# Substitutions in a minibinder against chorismate mutase

The target is chorismate mutase from Photobacterium damselae.

Target sequence: MGNIILIFLLSAVTWPSHADELSNKIFNKINERMSLMPDVAIYKANNNLPIEDLEREALILKVSTSISEKRGLDVKSYQIFLGSLISSAKTIQYRVRAESASNKKDRLIARDLKAMVRPELLRLGDEINKDIYEYLRSGRNFSDCQYEYFKQIVTNPYLKESDKTVIFEALKQVRLKA

Starting binder sequence: GVTAEELREELEKLLAEDDPEDFFKKAEAFFDYVEETAEGNEDGDEELDDAIMEALSALLIVAMF

The predicted pose of the binder on its target:
């Protein structure tokens, strides 16, 4: 009788090992993407560009619909997740701009937009999208047990815990297409 | 037909654009080009399908702003 109970407990303990590694990889890439947002903010400031641009957001809606149709992701849930990333990226950019305006001594130095920032954002955008699809296709879900790992990995100094919660809650809702 | 190499070359041209308004206009045109390429890929060229998905994923960076 006791041996059967122990077998079930041991099975549950071994369950999440590969899921944690793969999900942590996704969390690391989200963090890398957020780390480029100060460079984007400095570029926008230097070129007198707004942080929010509704025409660009409309294009992303078309793009995300096309991606969902082709890859096999649920359109609404993926768009909500993408919206959380866009909102957090804007939050970082506004906080960077506010810090700059206060004339703080520790100024951010922008990396080159064309040589570094755009190519890295392109790579990360492709890899995050692909990794989420493969994670879900393998039968895994993002769940509350991973939130502490998400917070430990997503360490951008311009994000508050409430910002991280918004992203993670949206990530939990991403689904494969029915 | 459009090849995966041709699609990636057009993406590189887009990423090289310096002017913010020209960058956005070229991104819109590039999306149309990618969609037309996808419609033309009825034979299911896997390399081209991969390039199409890379291009679409790259266009997501436009909303970073």
């Amino acid at each position: 009788m006791g041996n059967i109970i122990l077998i079930f407990l041991l099975s549950a303990v071994t369950w999440p090992s590969h899921a944690d590694e793969l999900s942590n990889k996704i969390f690391n890439k989200i963090n890398e993407r957020m780390s480029l947002m100060p460079d984007v903010a400095i570029y926008k400031a230097n070129n007198n560009l707004p942080i929010e641009d509704l025409e660009r957001e409309a294009l992303i809606l078309k793009v995300s619909t096309s991606i969902s149709e082709k890859r096999g992701l649920d359109v609404k849930s993926y768009q909500i997740f993408l919206g959380s990333l866009i909102s957090s990226a804007k939050t970082i950019q506004y906080r960077v701009r506010a810090e700059s305006a206060s004339n703080k001594k520790d100024r951010l130095i922008a990396r080159d937009l064309k040589a570094m920032v755009r190519p890295e954002l392109l790579r990360l955008g492709d890899e995050i999208n692909k990794d989420i699809y493969e994670y879900l296709r393998s039968g895994r879900n993002f769940s509350d047990c991973q939130y502490e790992y998400f917070k430990q990995i997503v360490t951008n100094p311009y994000l508050k815990e409430s910002d991280k919660t918004v992203i993670f809650e949206a990530l939990k809702q991403v689904r494969l297409k029915a | 037909g459009v090849t995966a190499e041709e699609l990636r070359e057009e993406l590189e041209k887009l990423l090289a654009e310096d002017d913010p308004e020209d960058f956005f206009k070229k991104a819109e045109a590039f999306f149309d080009y990618v969609e037309e390429t996808a419609e033309g890929n009825e034979d299911g060229d896997e390399e081209l399908d991969d390039a199409i998905m890379e291009a679409l994923s790259a266009l997501l960076i436009v909303a970073m702003f």

None of these binders has been made or tested, so every structure and binding effect described is a prediction.

## Trial 1: E35D

With E35D installed, the design is predicted to be an inferior binder. In helix 2, E35 hydrogen-bonds to target S66 and forms a salt bridge with target K70. Aspartate keeps the charge but only grazes S66, probably because it is too short. Binder D49 pairs with K70 instead, evidently without making up the loss.

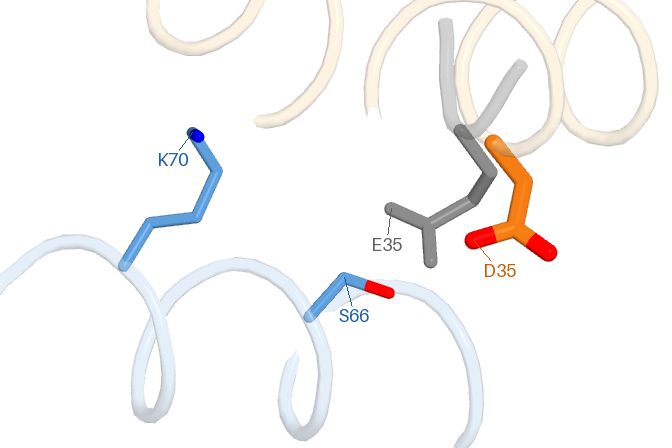
E35D beside target S66 and K70, with the old side chain gray, the new one orange and target residues blue. Each close-up shows one of several predicted models, with close polar atoms joined by dashes; the text goes by what most predictions agree on, which may be fewer bonds.

## Trial 2: L56F/F65P

Introducing L56F/F65P lowers predicted affinity. In helix 3, F56 keeps leucine's contacts with target V63, S66 and I67 but not K70. At the C-terminus, P65 trades phenylalanine's contact with target V40 for a backbone hydrogen bond to target R118. The binder shifts, and its L15, E17 and D18 lose their polar links to target R118 and K114. Neither substitution can be blamed separately.

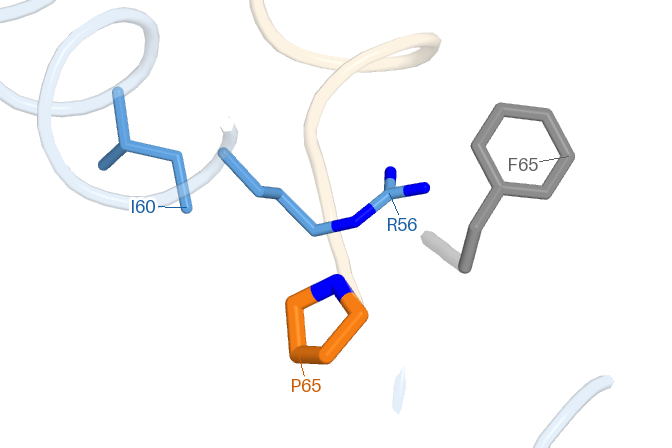
F65P near target R56 and I60, with the old binder laid onto the new pose.

## Trial 3: D18F/L60M

Modelled binding with D18F/L60M worsens. D18, in the loop after helix 1, has a salt bridge with target K114, whereas the uncharged F18 finds no lasting partner. In helix 3, M60 keeps leucine's contacts with target I60 and V63 but exchanges I67 for S64. Either the lost charge pair or the altered hydrophobic fit could be responsible.

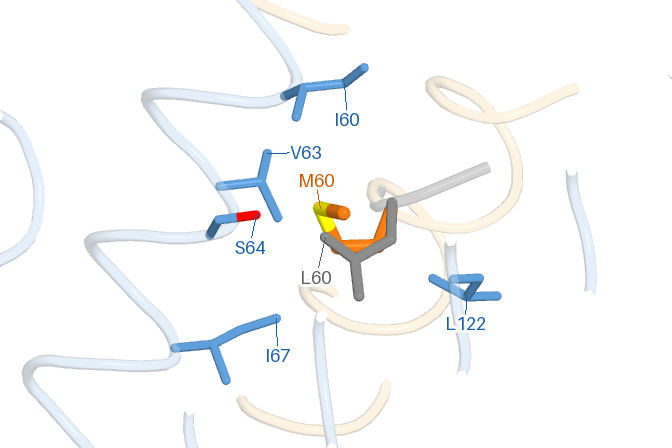
L60M among target I60, V63, S64, I67 and L122, with the old binder laid onto the new pose.

## Trial 4: F23W

With F23W in place, predicted binding falls. F23 in helix 2 rests against target R118, while tryptophan lies against target L59, which binder F31 stops touching. Backbone hydrogen bonds from binder E17 to target R118 and binder P20 to target R56 also disappear. The larger ring seems to unsettle its neighbours.

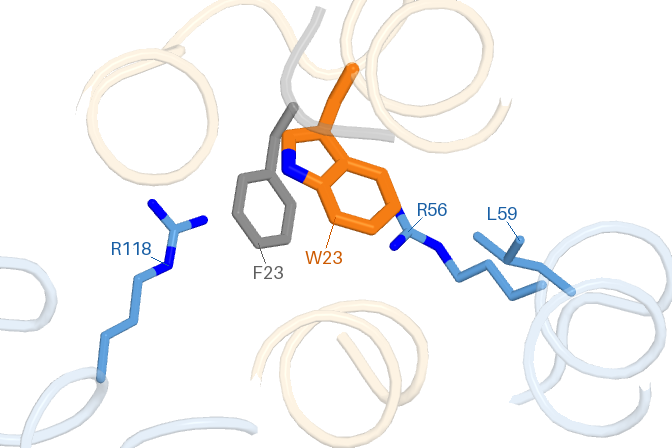
F23W with target R56, L59 and R118.

## Trial 5: F24Y

F24Y takes expected binding below the baseline. F24 in helix 2 covers target E55, R56 and L59, and tyrosine keeps only R56 and L59. Binder L15 and P20 lose their backbone hydrogen bonds to the target. The added hydroxyl may be hard to accommodate in a snug site.

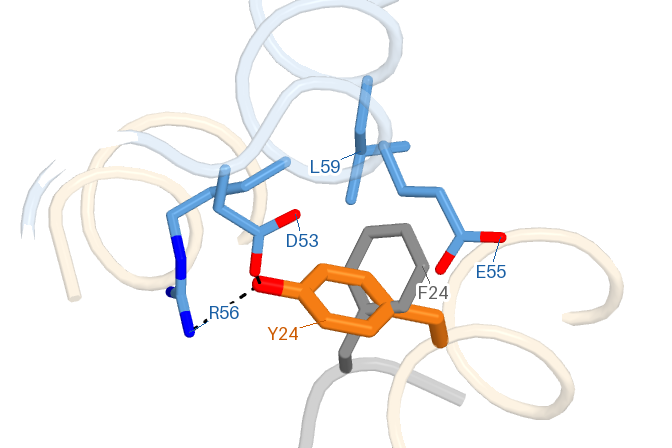
F24Y with target D53, E55, R56 and L59.

## Trial 6: F31G

With F31G installed, the design is predicted to be a far inferior binder. F31 in helix 2 spans target L59, K62, V63 and S66, and without it the binder cannot be placed reliably on the target. Glycine removes the whole ring and tends to destabilize helices, so both packing and fold may suffer.

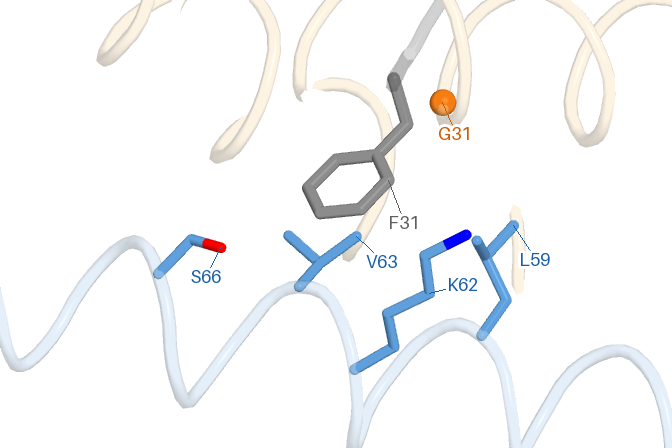
F31G facing target L59, K62, V63 and S66.

## Trial 7: E35M/F65L

Introducing E35M/F65L lowers computed affinity. M35 still touches target S66 but cannot form glutamate's hydrogen bond or its salt bridge to target K70. L65 keeps the contact with target V40 and adds R118 and L121. The loss of polar bonds at position 35 echoes trial 1 and is a plausible cause, though it is not isolated here.

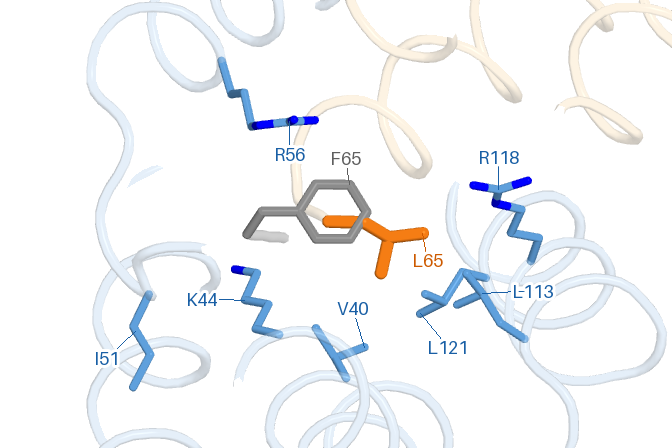
F65L near target V40, K44, L113, R118 and L121.

## Trial 8: L14Q

Predicted binding with L14Q worsens. L14 in helix 1 only brushes target R118, and glutamine makes no sustained contact. The larger losses are indirect: binder P20 leaves target L49 and R56, and binder F23 leaves target R118. Leucine may support the binder's core, positioning these residues in a way polar glutamine cannot.

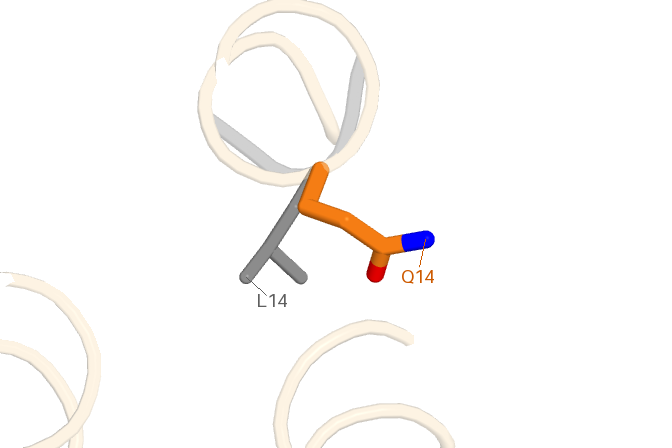
L14Q, with the old binder laid onto the new pose and no target residue close enough to draw.

## Trial 9: E17R/L56V

With E17R/L56V in place, modelled binding falls sharply. In the baseline, loop residue E17 hydrogen-bonds through its backbone to target R118, and L56 contacts target V63, S66, I67 and K70. The variant has no dependable bound structure. Arginine could be repelled by target K114 and R118, while valine is shorter than leucine and less suited to a helix. Either could contribute.

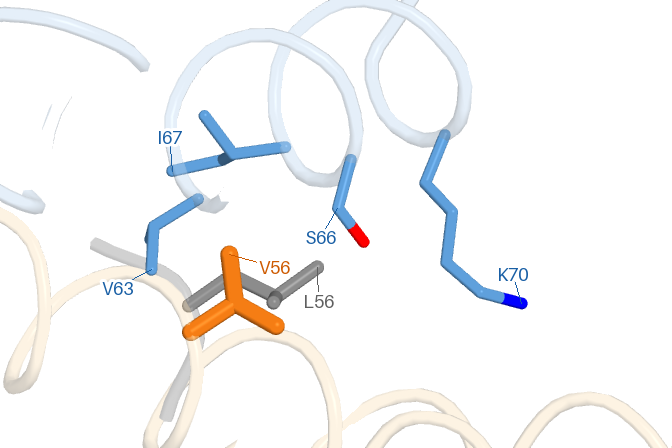
L56V facing target V63, S66, I67 and K70.

## Trial 10: M64F

M64F takes predicted binding above the baseline. At the end of helix 3, M64 contacts target R33 and L121, whereas F64 lightly touches target V40, Y43 and K44. Binder V62 gains target I60, and binder F65 leaves target V40. The ring may help reseat the C-terminus, but these contacts do not clearly explain the gain. M64F joins the baseline.

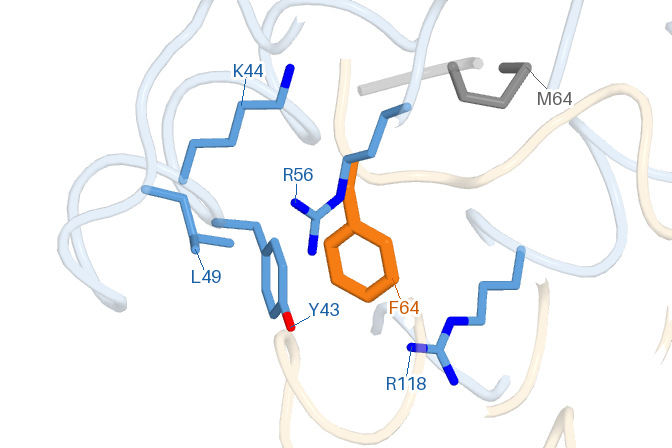
M64F near target Y43, K44, L49, R56 and R118, with the old binder laid onto the new pose.

## Trial 11: F31S/E35L

With F31S/E35L installed, the design is expected to be a much poorer binder. S31 hydrogen-bonds to target K62 but gives up the ring's cover of target L59 and V63. L35 leans on K62, without glutamate's bonds to target S66 and K70. New salt bridges from binder D32 and D49 do not compensate. Together with trial 6, this suggests that position 31 needs hydrophobic bulk, although both substitutions may cost binding.

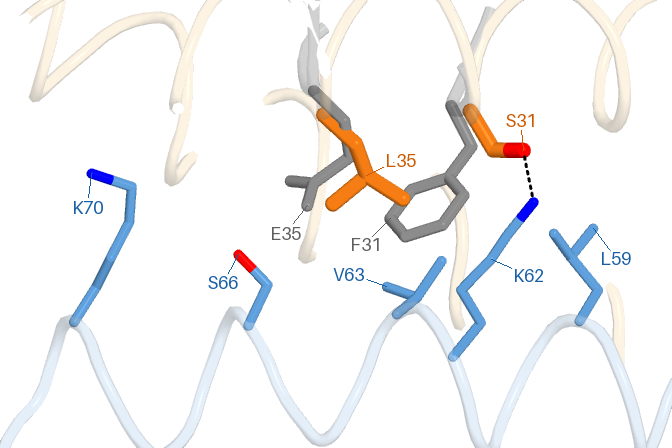
F31S/E35L along target L59, K62, V63, S66 and K70.

## Trial 12: A27V/M53W

Introducing A27V/M53W greatly lowers predicted affinity. In the baseline, A27 in helix 2 just reaches target L59, and M53 in helix 3 lies against target I67 and K70. The variant yields no trustworthy complex. Both substitutions add bulk, so crowding is possible, but its source is unresolved.

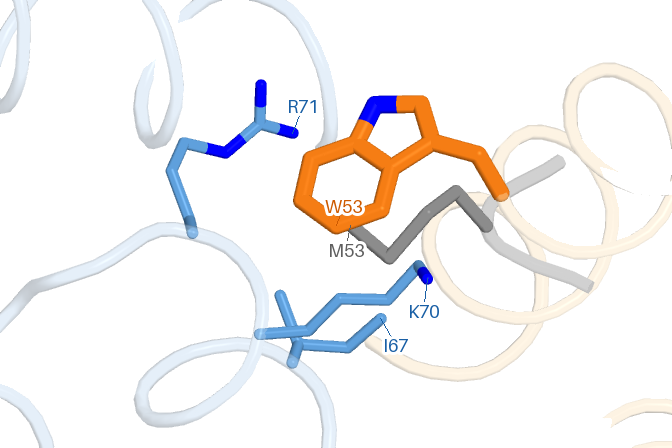
M53W facing target I67, K70 and R71.

## Trial 13: E28K/T37V

Computed binding with E28K/T37V improves. Both sites are in helix 2. Residue 28 only skims target L59 before and after, and residue 37 has no regular target contact in either form, so the contacts do not explain the result. Lysine might help by reducing this acidic binder's net charge, or valine by stabilizing its fold. Both are carried forward.

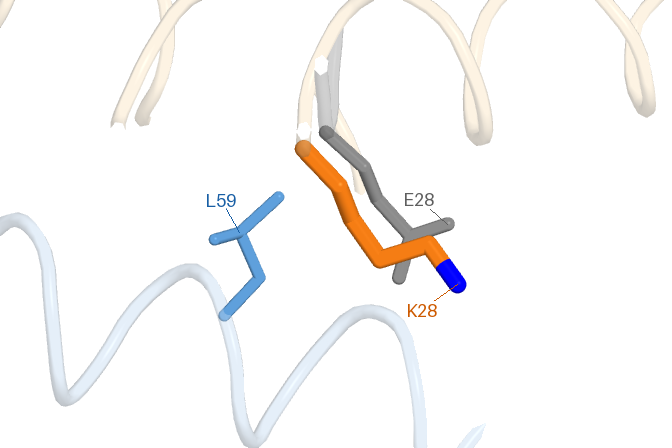
E28K beside target L59.

## Trial 14: E9A

With E9A in place, predicted binding stays about level. Neither glutamate nor alanine engages the target from this helix 1 position, and both suit a helix, which probably explains the tolerance. The baseline keeps E9.

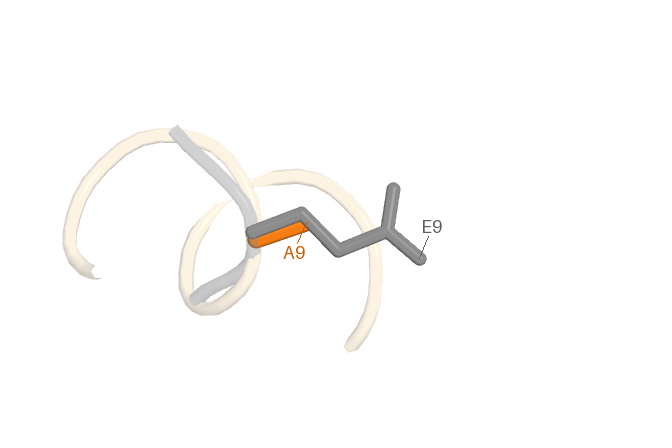
E9A, with no target residue close enough to draw.

## Trial 15: L56F/A63G

L56F/A63G moves modelled binding up from the baseline. In helix 3, L56 contacts target I67 and K70, while F56 contacts S66 and I67. G63 keeps alanine's backbone hydrogen bond to target K44 but loses its contact with target I60. Binder D49 takes over the salt bridge to target K70 from binder E35.

L56F also appears in trial 2, with a different partner and baseline and the opposite result, so neither substitution can claim the gain alone. Both enter the baseline.

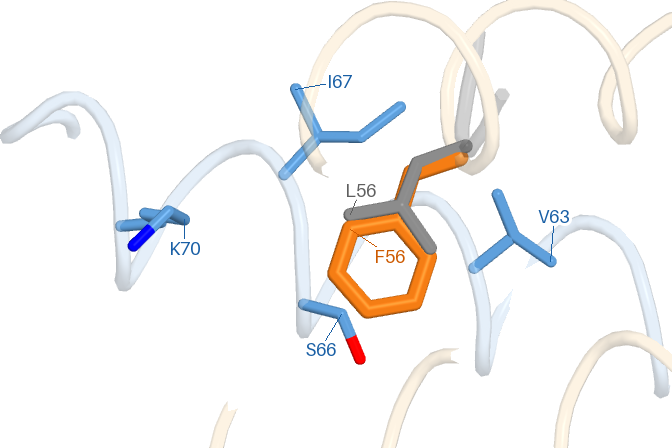
L56F against target V63, S66, I67 and K70.

## Trial 16: M53S/L60E

With M53S/L60E installed, the design is predicted to be a far weaker binder. M53 lies across target I67, K70 and R71, whereas serine hardly reaches K70 and R71. L60 contacts target V63, I67 and G125. E60 keeps I67 and gains target L82, a salt bridge to target R33 and a hydrogen bond to target Y78. These bonds probably cannot repay the lost hydrophobic packing and the cost of burying a charge, though the two substitutions are not separated.

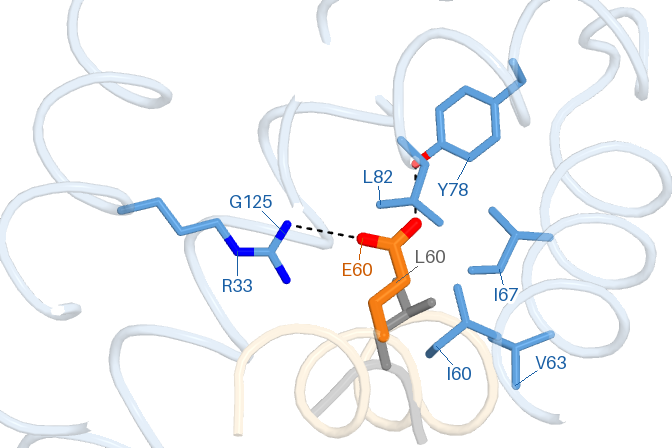
L60E among target R33, I60, V63, I67, Y78, L82 and G125.

## Final design

The best design is the one from trial 15, carrying E28K/T37V/L56F/A63G/M64F. It is predicted to bind far better than the starting binder, and its interface is modelled with confidence.

Final binder sequence: GVTAEELREELEKLLAEDDPEDFFKKAKAFFDYVEEVAEGNEDGDEELDDAIMEAFSALLIVGFF

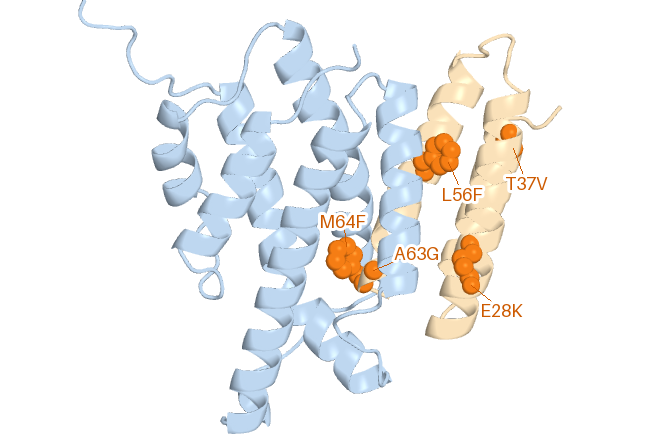
The final complex, with the target pale blue, the binder pale orange and side chains that differ from the start as orange spheres.

## What the target wants from a binder

The predictions favor broad hydrophobic cover of the target helix bearing L59, V63 and I67. Binder F24 and F31 supply it from helix 2, and binder M53, F56, L59 and L60 from helix 3. Phenylalanine is preferred to the alternatives tried at 23, 24 and 31. Position 56 accepts leucine or, in the right context, phenylalanine.

At the C-terminus, the models favor phenylalanine at 64, which in the final design contacts target M37, V40 and L121. Binder I61 and F65 add nonpolar contact around target R118 and L121.

The favored designs also keep acidic side chains by the target's lysines, with binder D18 at K114 and binder E35 or D49 at K70. Glutamate at 35 provides a hydrogen bond to target S66 as well. Backbone hydrogen bonds from binder L15, P20, V62 and G63 engage target R118, R56 and K44.

The predictions argue against shrinking binder F31, enlarging F23 or F24, shortening E35, or making L14 polar. Paired substitutions also caution against moving away from methionine at 53 or leucine at 60, and against trading hydrophobic packing for new polar bonds.